Shaping a minibinder against a LysR substrate-binding domain

A tyrosine on a target helix offers a binder both an aromatic ring to lean against and a hydroxyl for hydrogen bonding. The target is a LysR substrate-binding domain-containing protein from Bradyrhizobium, and the binder is a 65-residue miniprotein. Nothing here is measured; all structures and effects on binding are computed predictions.

Target sequence: MTDFAQGVRGHVRMLANLSSIVEFLPDDLPGFFRTHSLVRLDLQERPSAEVVRGIEEGAAELGICSADVGTRGLTRHAYRNDRLVIVVPQRHPLAACCEISFSDTLDYDHVGLFATSSIYLRSQIAAQQLGKSLRLRVHVPGFDAVCRMVQAGMGVGLMPDRAFEVLSGGMKLRAIRLRDEWANRELTLVARDQAGMSPISRLMLEHLRRPMSQRSH

Starting binder: MRKPWELTPREEEIQEVWFDLHDYEMKGWITFEQMDMLVQEALKFKGPMEDFKKYVKEYVKEVRQ

Modelled complex:
């Protein structure tokens, strides 16, 4: 069997955090498959530290995770950015504000997100740095469930702005910008040594590294 | 220089404890409330994180009974 007889056939295994799967990959992946139509993608969601561990252990060749986890020993490339917001019901006292500090939310119950570990942990760290405790009333597996529980009056929810934009259509919810600089987030591509990547995984990495403006054309 | 969203080395150690606690909660060995309490205690704990890990293992043993 010759190399050109195999063409672009193959499988890409990818581990990715919930943020990248909800916010960016649905926009970024179709262009790859238009040019590599015979490739299969095995995409599995994992919290960011489990993405890193999975790449280190060889469970997948390519990962996307939050830049706030340790990725030493892996090759890193910029992917995308988002910003955390507080989601509240439309009539909530905080809904009158266009921007708040995270500390303003700590007198309210929170709907916790468990599927994206860095967001939960970051909120706990931020509360502790203020000498306060986060009042977690319920925790849920995904951003859509956060929106539903906030809509039901179970508390306020910390989630990415782009996830809210994608998921909240038709709900009576408001997203409120946070002043806190830690609310800015980077999503990062991670891999072991590029020399060890399959050719098709390397092409996927190259595709995902492209800036959004170049991809739009 | 660390960006505002990056974890300190101590916070990275706490993240490792947090992943263990998450696994225990998913297995039903501890409740979410117990997991959340232990995360908050890890953030306040000032000794070597290995001592806190030992404490967590004993705590989980006792509550699983």
């Amino acid at each position: 069997m010759t190399d050109f007889a195999q063409g672009v056939r193959g499988h890409v295994r990818m581990l990715a955090n919930l943020s990248s799967i909800v916010e960016f990959l649905p926009d970024d992946l179709p262009g790859f498959f238009r040019t590599h139509s015979l490739v299969r993608l095995d995409l599995q969601e994992r919290p960011s530290a489990e993405v890193v561990r999975g790449i280190e252990e060889g469970a997948a060749e390519l990962g996307i995770c939050s830049a706030d986890v340790g990725t030493r020993g892996l090759t890193r490339h910029a992917y995308r950015n988002d910003r955390l917001v507080i989601v509240v019901p439309q009539r909530h006292p905080l809904a009158a504000c266009c921007e708040i500090s995270f500390s303003d939310t700590l007198d309210y119950d929170h709907v916790g997100l468990f599927a994206t570990s860095s967001i939960y942990l970051r909120s706990q760290i931020a509360a502790q740095q203020l000498g306060k405790s986060l009042r977690l009333r319920v925790h849920v597996p995904g951003f859509d469930a956060v929106c539903r529980m906030v809509q039901a009056g179970m508390g306020v929810g910390l989630m990415p702005d782009r996830a809210f934009e994608v998921l909240s259509g038709g709900m009576k919810l408001r997203a409120i910008r946070l002043r806190d600089e830690w609310a800015n987030r980077e999503l990062t591509l991670v891999a072991r040594d590029q020399a060890g990547m399959s050719p098709i995984s390397r092409l996927m990495l190259e595709h995902l590294r492209r800036p959004m403006s170049q991809r739009s054309h | 220089m660390r960006k505002p969203w990056e974890l300190t080395p101590r916070e990275e150690e706490i993240q490792e404890v947090w992943f263990d606690l998450h696994d225990y909660e998913m297995k039903g060995w501890i409740t979410f409330e117990q997991m959340d309490m232990l995360v908050q205690e890890a953030l306040k704990f000032k000794g070597p994180m290995e001592d806190f890990k030992k404490y967590v293992k004993e705590y989980v043993k006792e509550v699983r009974q």

That tyrosine is the target's Y120. The binder meets the surrounding surface with an N-terminal loop and two helices. Each mutant is made from, and compared with, the parent sequence, meaning the best design so far.

1. K44R, in the binder's second helix, is predicted to be tolerated. Lysine only grazes the target's Q128, and arginine does the same. Exchanging positive side chains at the rim of the interface seems to matter little, and the parent sequence keeps K44.

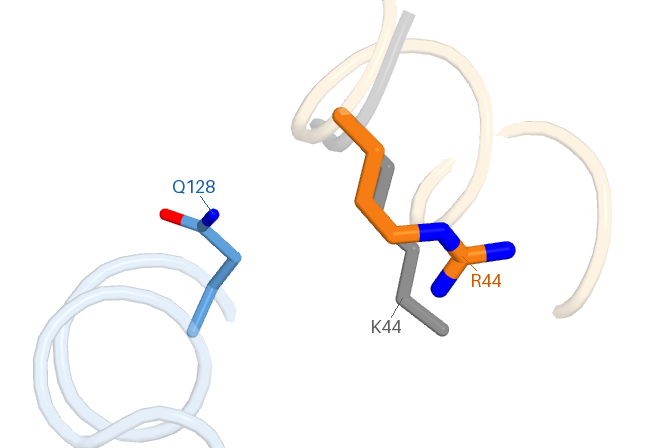
K44R beside target Q128, with the old side chain gray, the new one orange and target residues blue. The close-ups each come from a single predicted structure, whose polar contacts are dashed; the text follows the consensus of the predictions, so the two can differ.

2. With H22F, in the first helix, predicted affinity rises. Histidine rests against target F114, whereas phenylalanine lies against A115 and T116. Binder D36 also gains contact with target L136 and a hydrogen bond to H139. A wholly nonpolar ring probably suits this target loop better. F22 is carried forward.

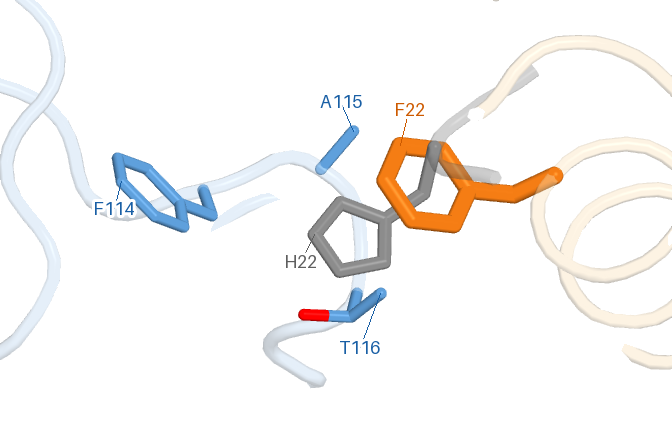
H22F with target F114, A115 and T116.

3. Q40E, in the second helix, gives a poorer predicted binder. Glutamine hydrogen-bonds to target Q124, while glutamate bonds to S133 instead. Contacts shift elsewhere too, with binder F22 leaving target A115. The neutral amide, which can donate as well as accept hydrogen bonds, may be the better partner for Q124.

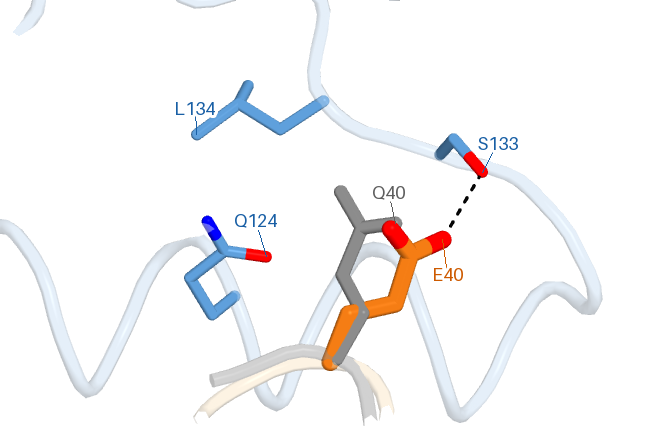
Q40E with target Q124, S133 and L134.

4. Predicted affinity falls sharply with F19H, in the first helix. Phenylalanine touches target A49, T116 and L121. Histidine keeps T116 and hydrogen-bonds to E50, but gives up the alanine and leucine. The new polar bond apparently cannot repay the lost hydrophobic contact.

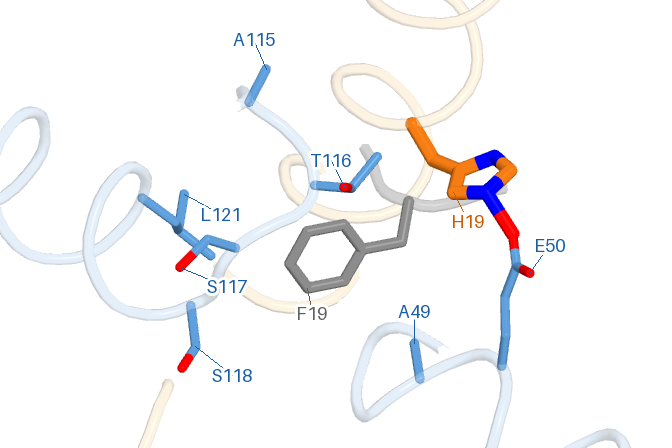
F19H with target residues including A49, E50, T116 and L121.

5. W18F, also in the first helix, is predicted to stabilize the complex greatly. Tryptophan donates a hydrogen bond to the backbone of target A115; phenylalanine instead nestles among A115, Y120 and L121. Binder L7 now reaches target L121, and binder F22 reaches F114, suggesting that the smaller ring lets the surfaces fit more closely. F18 joins the parent sequence.

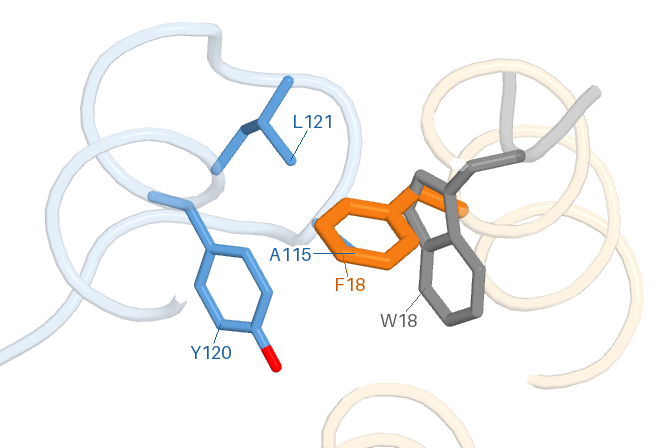
W18F with target A115, Y120 and L121.

6. L43Q, in the second helix, is predicted to be severely damaging. Leucine lies along Q124, I125 and Q128 of the target helix. The mutant cannot be placed reliably on the target, so its contacts are unknown. A polar amide plausibly removes a hydrophobic anchor.

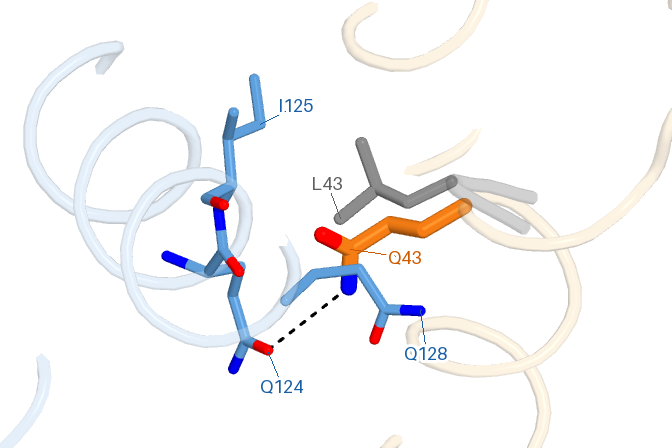
L43Q with target Q124, I125 and Q128.

7. F19I leaves predicted affinity about level. The ring covers target P47, A49 and T116, while isoleucine retains only T116, and binder M35 gains contact with target H139. An aliphatic side chain thus appears able to stand in for the ring, though the parent sequence retains F19.

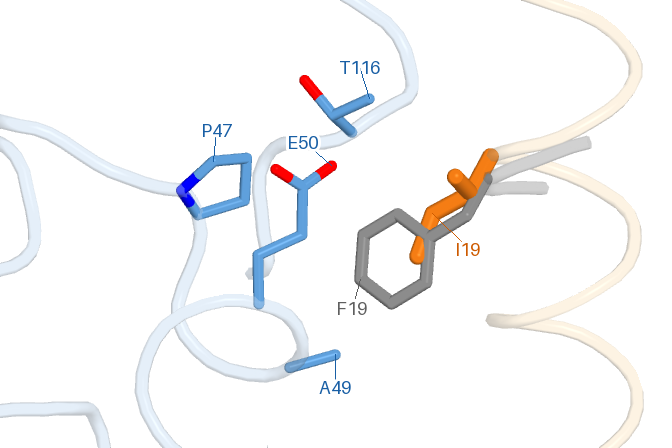
F19I with target P47, A49, E50 and T116.

8. D36F, in the second helix, is predicted to destabilize the complex strongly. Aspartate hydrogen-bonds to target Y120 and H139 and touches L136. With phenylalanine, no dependable binding arrangement emerges. The ring cannot form those bonds and may be too bulky for the space.

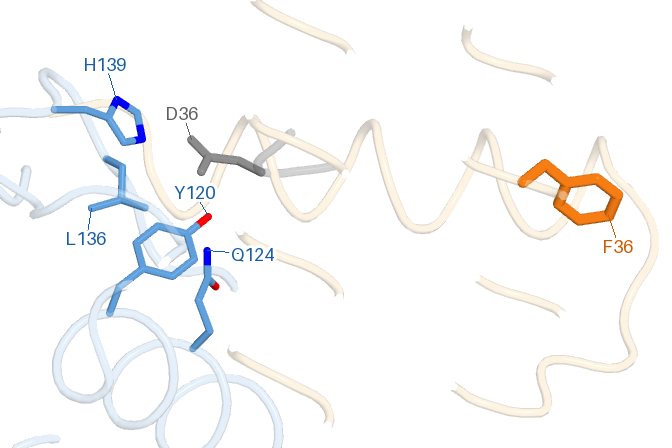
D36F laid onto the earlier design's pose, with target Y120, Q124, L136 and H139.

9. The F18Y mutant is a much poorer predicted binder. Tyrosine keeps contact with target A115 and Y120 and adds a hydrogen bond to the A115 backbone, but both it and binder L7 lose target L121. Tryptophan bonds to the same backbone, so accommodating a larger ring with a donor group may hold the binder in a less favorable position.

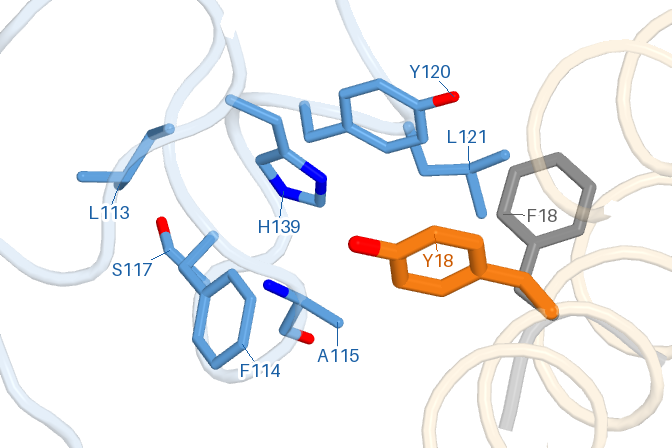
F18Y with target residues including A115, Y120 and L121.

10. P4S, in the N-terminal loop, is predicted to be advantageous. Serine touches target E181 just as proline does. Nearby, binder W5 gains contact with target D68, and binder L7 forms a backbone-to-backbone hydrogen bond with that aspartate. Releasing proline's constraint may let the loop settle against the target. S4 is carried forward.

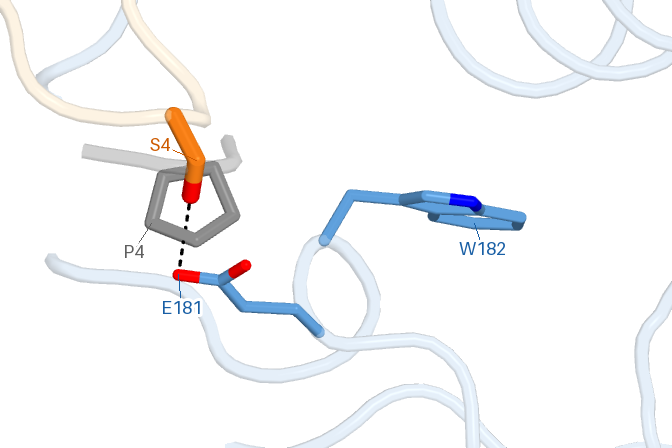
P4S with target E181 and W182.

11. With L7P, in the same loop, predicted affinity decreases steeply. Leucine contacts target D68 and L121 and makes the backbone bond to D68. Proline still touches D68 but loses both the bond and L121. Its rigid ring and lack of an amide hydrogen are likely causes.

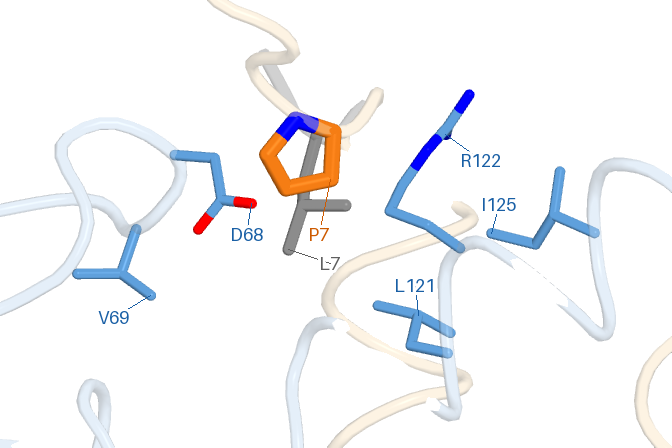
L7P with target residues including D68 and L121.

12. F18T is predicted to be tolerated. In the current parent sequence, phenylalanine meets target Y120, L121 and Q124; threonine meets A115 and Y120. Binder D36 gains hydrogen bonds to target Y120 and H139, which may compensate. Neither a ring nor its contact with L121 seems essential here, but with no clear gain, F18 stays.

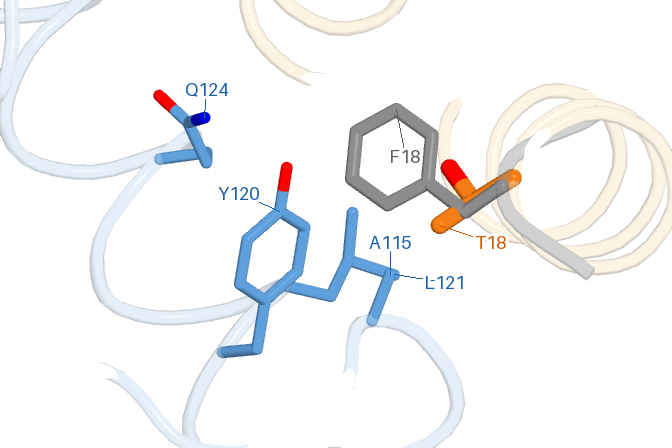
F18T with target A115, Y120, L121 and Q124.

13. L43H makes a far poorer predicted binder. Leucine's fit against target Q124, I125 and Q128 gives way to a complex too uncertain to interpret. Like glutamine, the polar imidazole seems a poor substitute for a branched hydrocarbon.

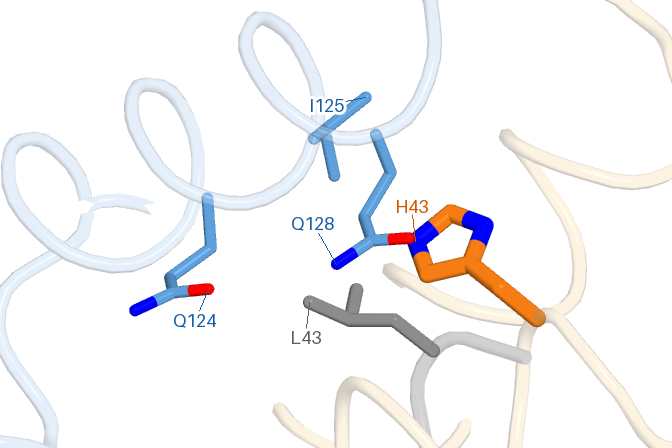
L43H with target Q124, I125 and Q128.

14. Predicted affinity decreases with F19Y. Phenylalanine here spans target P47, A49, E50 and T116, whereas tyrosine keeps only A49 and T116. The added hydroxyl may displace the ring or be costly to remove from water, and contacts gained along the binder's second helix do not appear to offset this.

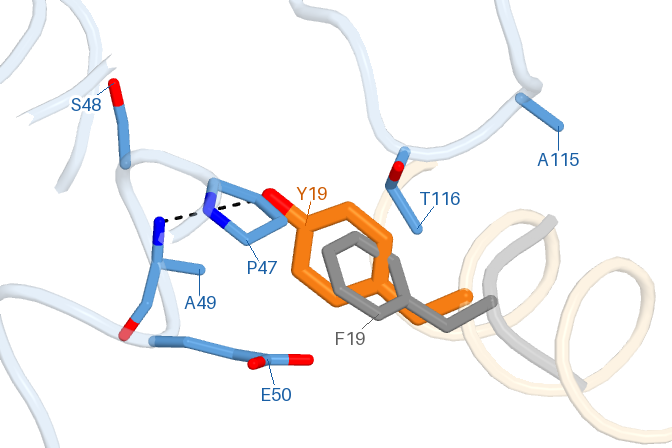
F19Y with target residues including P47, A49, E50 and T116.

15. F19Q is predicted to be damaging. In place of the ring's broad contact with target P47, A49, E50 and T116, glutamine merely brushes A49, R53 and T116. Taken with histidine, tyrosine and isoleucine, this suggests that the position favors a side chain without polar groups.

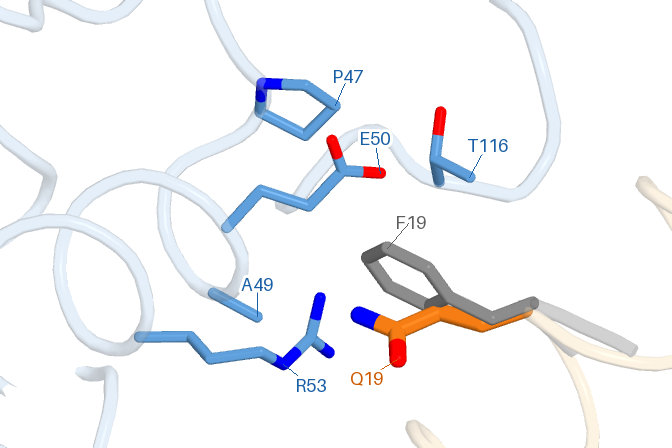
F19Q with target P47, A49, E50, R53 and T116.

16. E6D, in the N-terminal loop, is predicted to destabilize the complex severely. Glutamate only skims target D68 and R122, and aspartate makes no consistent contact, so direct contacts do not explain so large an effect. The backbone bond between binder L7 and target D68 disappears, however, which may signal an altered loop shape.

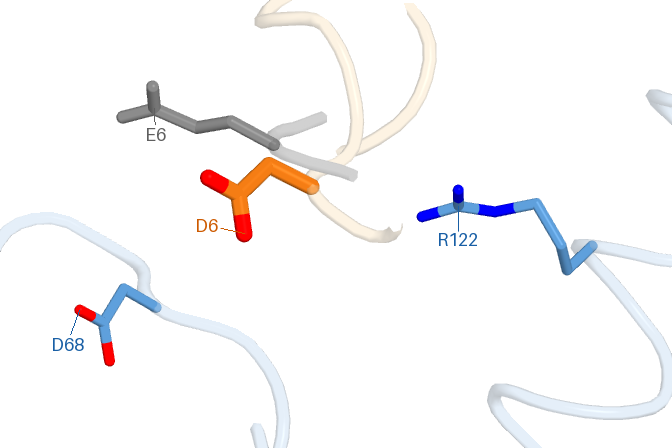
E6D with target D68 and R122.

17. With F32Q, in the second helix, predicted affinity falls. Phenylalanine lies across the target loop formed by L136, R137, V138 and H139, while glutamine reaches only H139. A broad nonpolar face probably covers this stretch better than a flexible amide can.

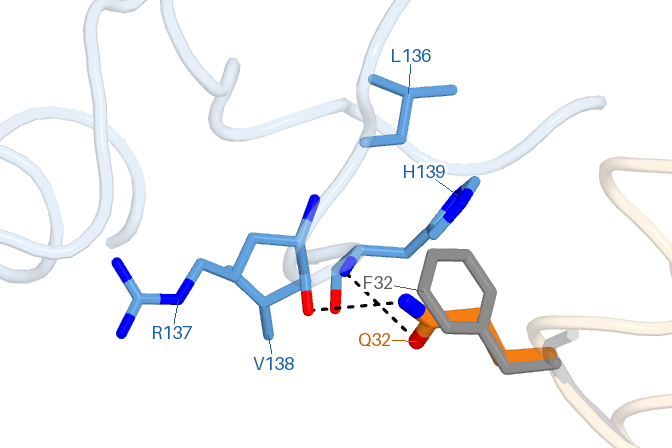
F32Q with target L136, R137, V138 and H139.

18. L43Y is predicted to be highly damaging. The binder docks differently, with tyrosine against target A49, E50 and T116 and hydrogen-bonded to T116, away from leucine's place beside Q124, I125 and Q128. The large, polar-tipped ring presumably fits the original site poorly.

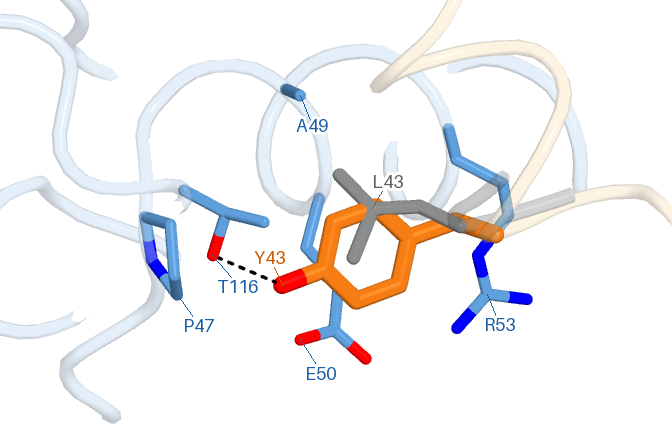
L43Y with the old binder laid onto the new pose, showing target P47, A49, E50, R53 and T116.

The best design overall carries H22F, W18F and P4S. It is a far better predicted binder than the starting design, and its interface is modelled with confidence.

Final binder: MRKSWELTPREEEIQEVFFDLFDYEMKGWITFEQMDMLVQEALKFKGPMEDFKKYVKEYVKEVRQ

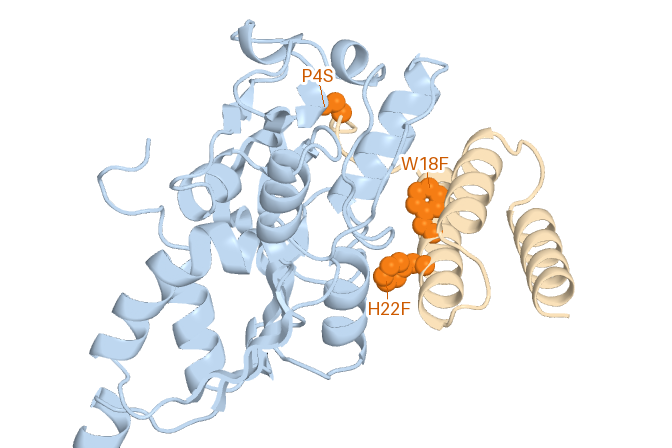
The final complex, with the target pale blue, the binder pale orange and side chains that differ from the start as orange spheres.

Against this target, the predictions favor a largely nonpolar face on the binder's helices. In the first helix, position 18 suits phenylalanine beside target Y120 and tolerates threonine, while tryptophan and tyrosine fare much worse. Position 19 favors phenylalanine or isoleucine over side chains with polar groups, and position 22 favors phenylalanine over histidine against the target loop from F114 to T116.

In the second helix, the predictions favor F32 across target L136 to H139, and L43 beside target I125, where glutamine, histidine and tyrosine are all best avoided. Some polar residues are worth keeping: neutral Q40 is preferred to glutamate opposite target Q124, and small D36 to a bulky ring.

In the N-terminal loop, the favored residues are S4, E6 and L7, which together accompany a backbone hydrogen bond to target D68. Proline at position 4 or 7 is disfavored, as is shortening E6 to aspartate.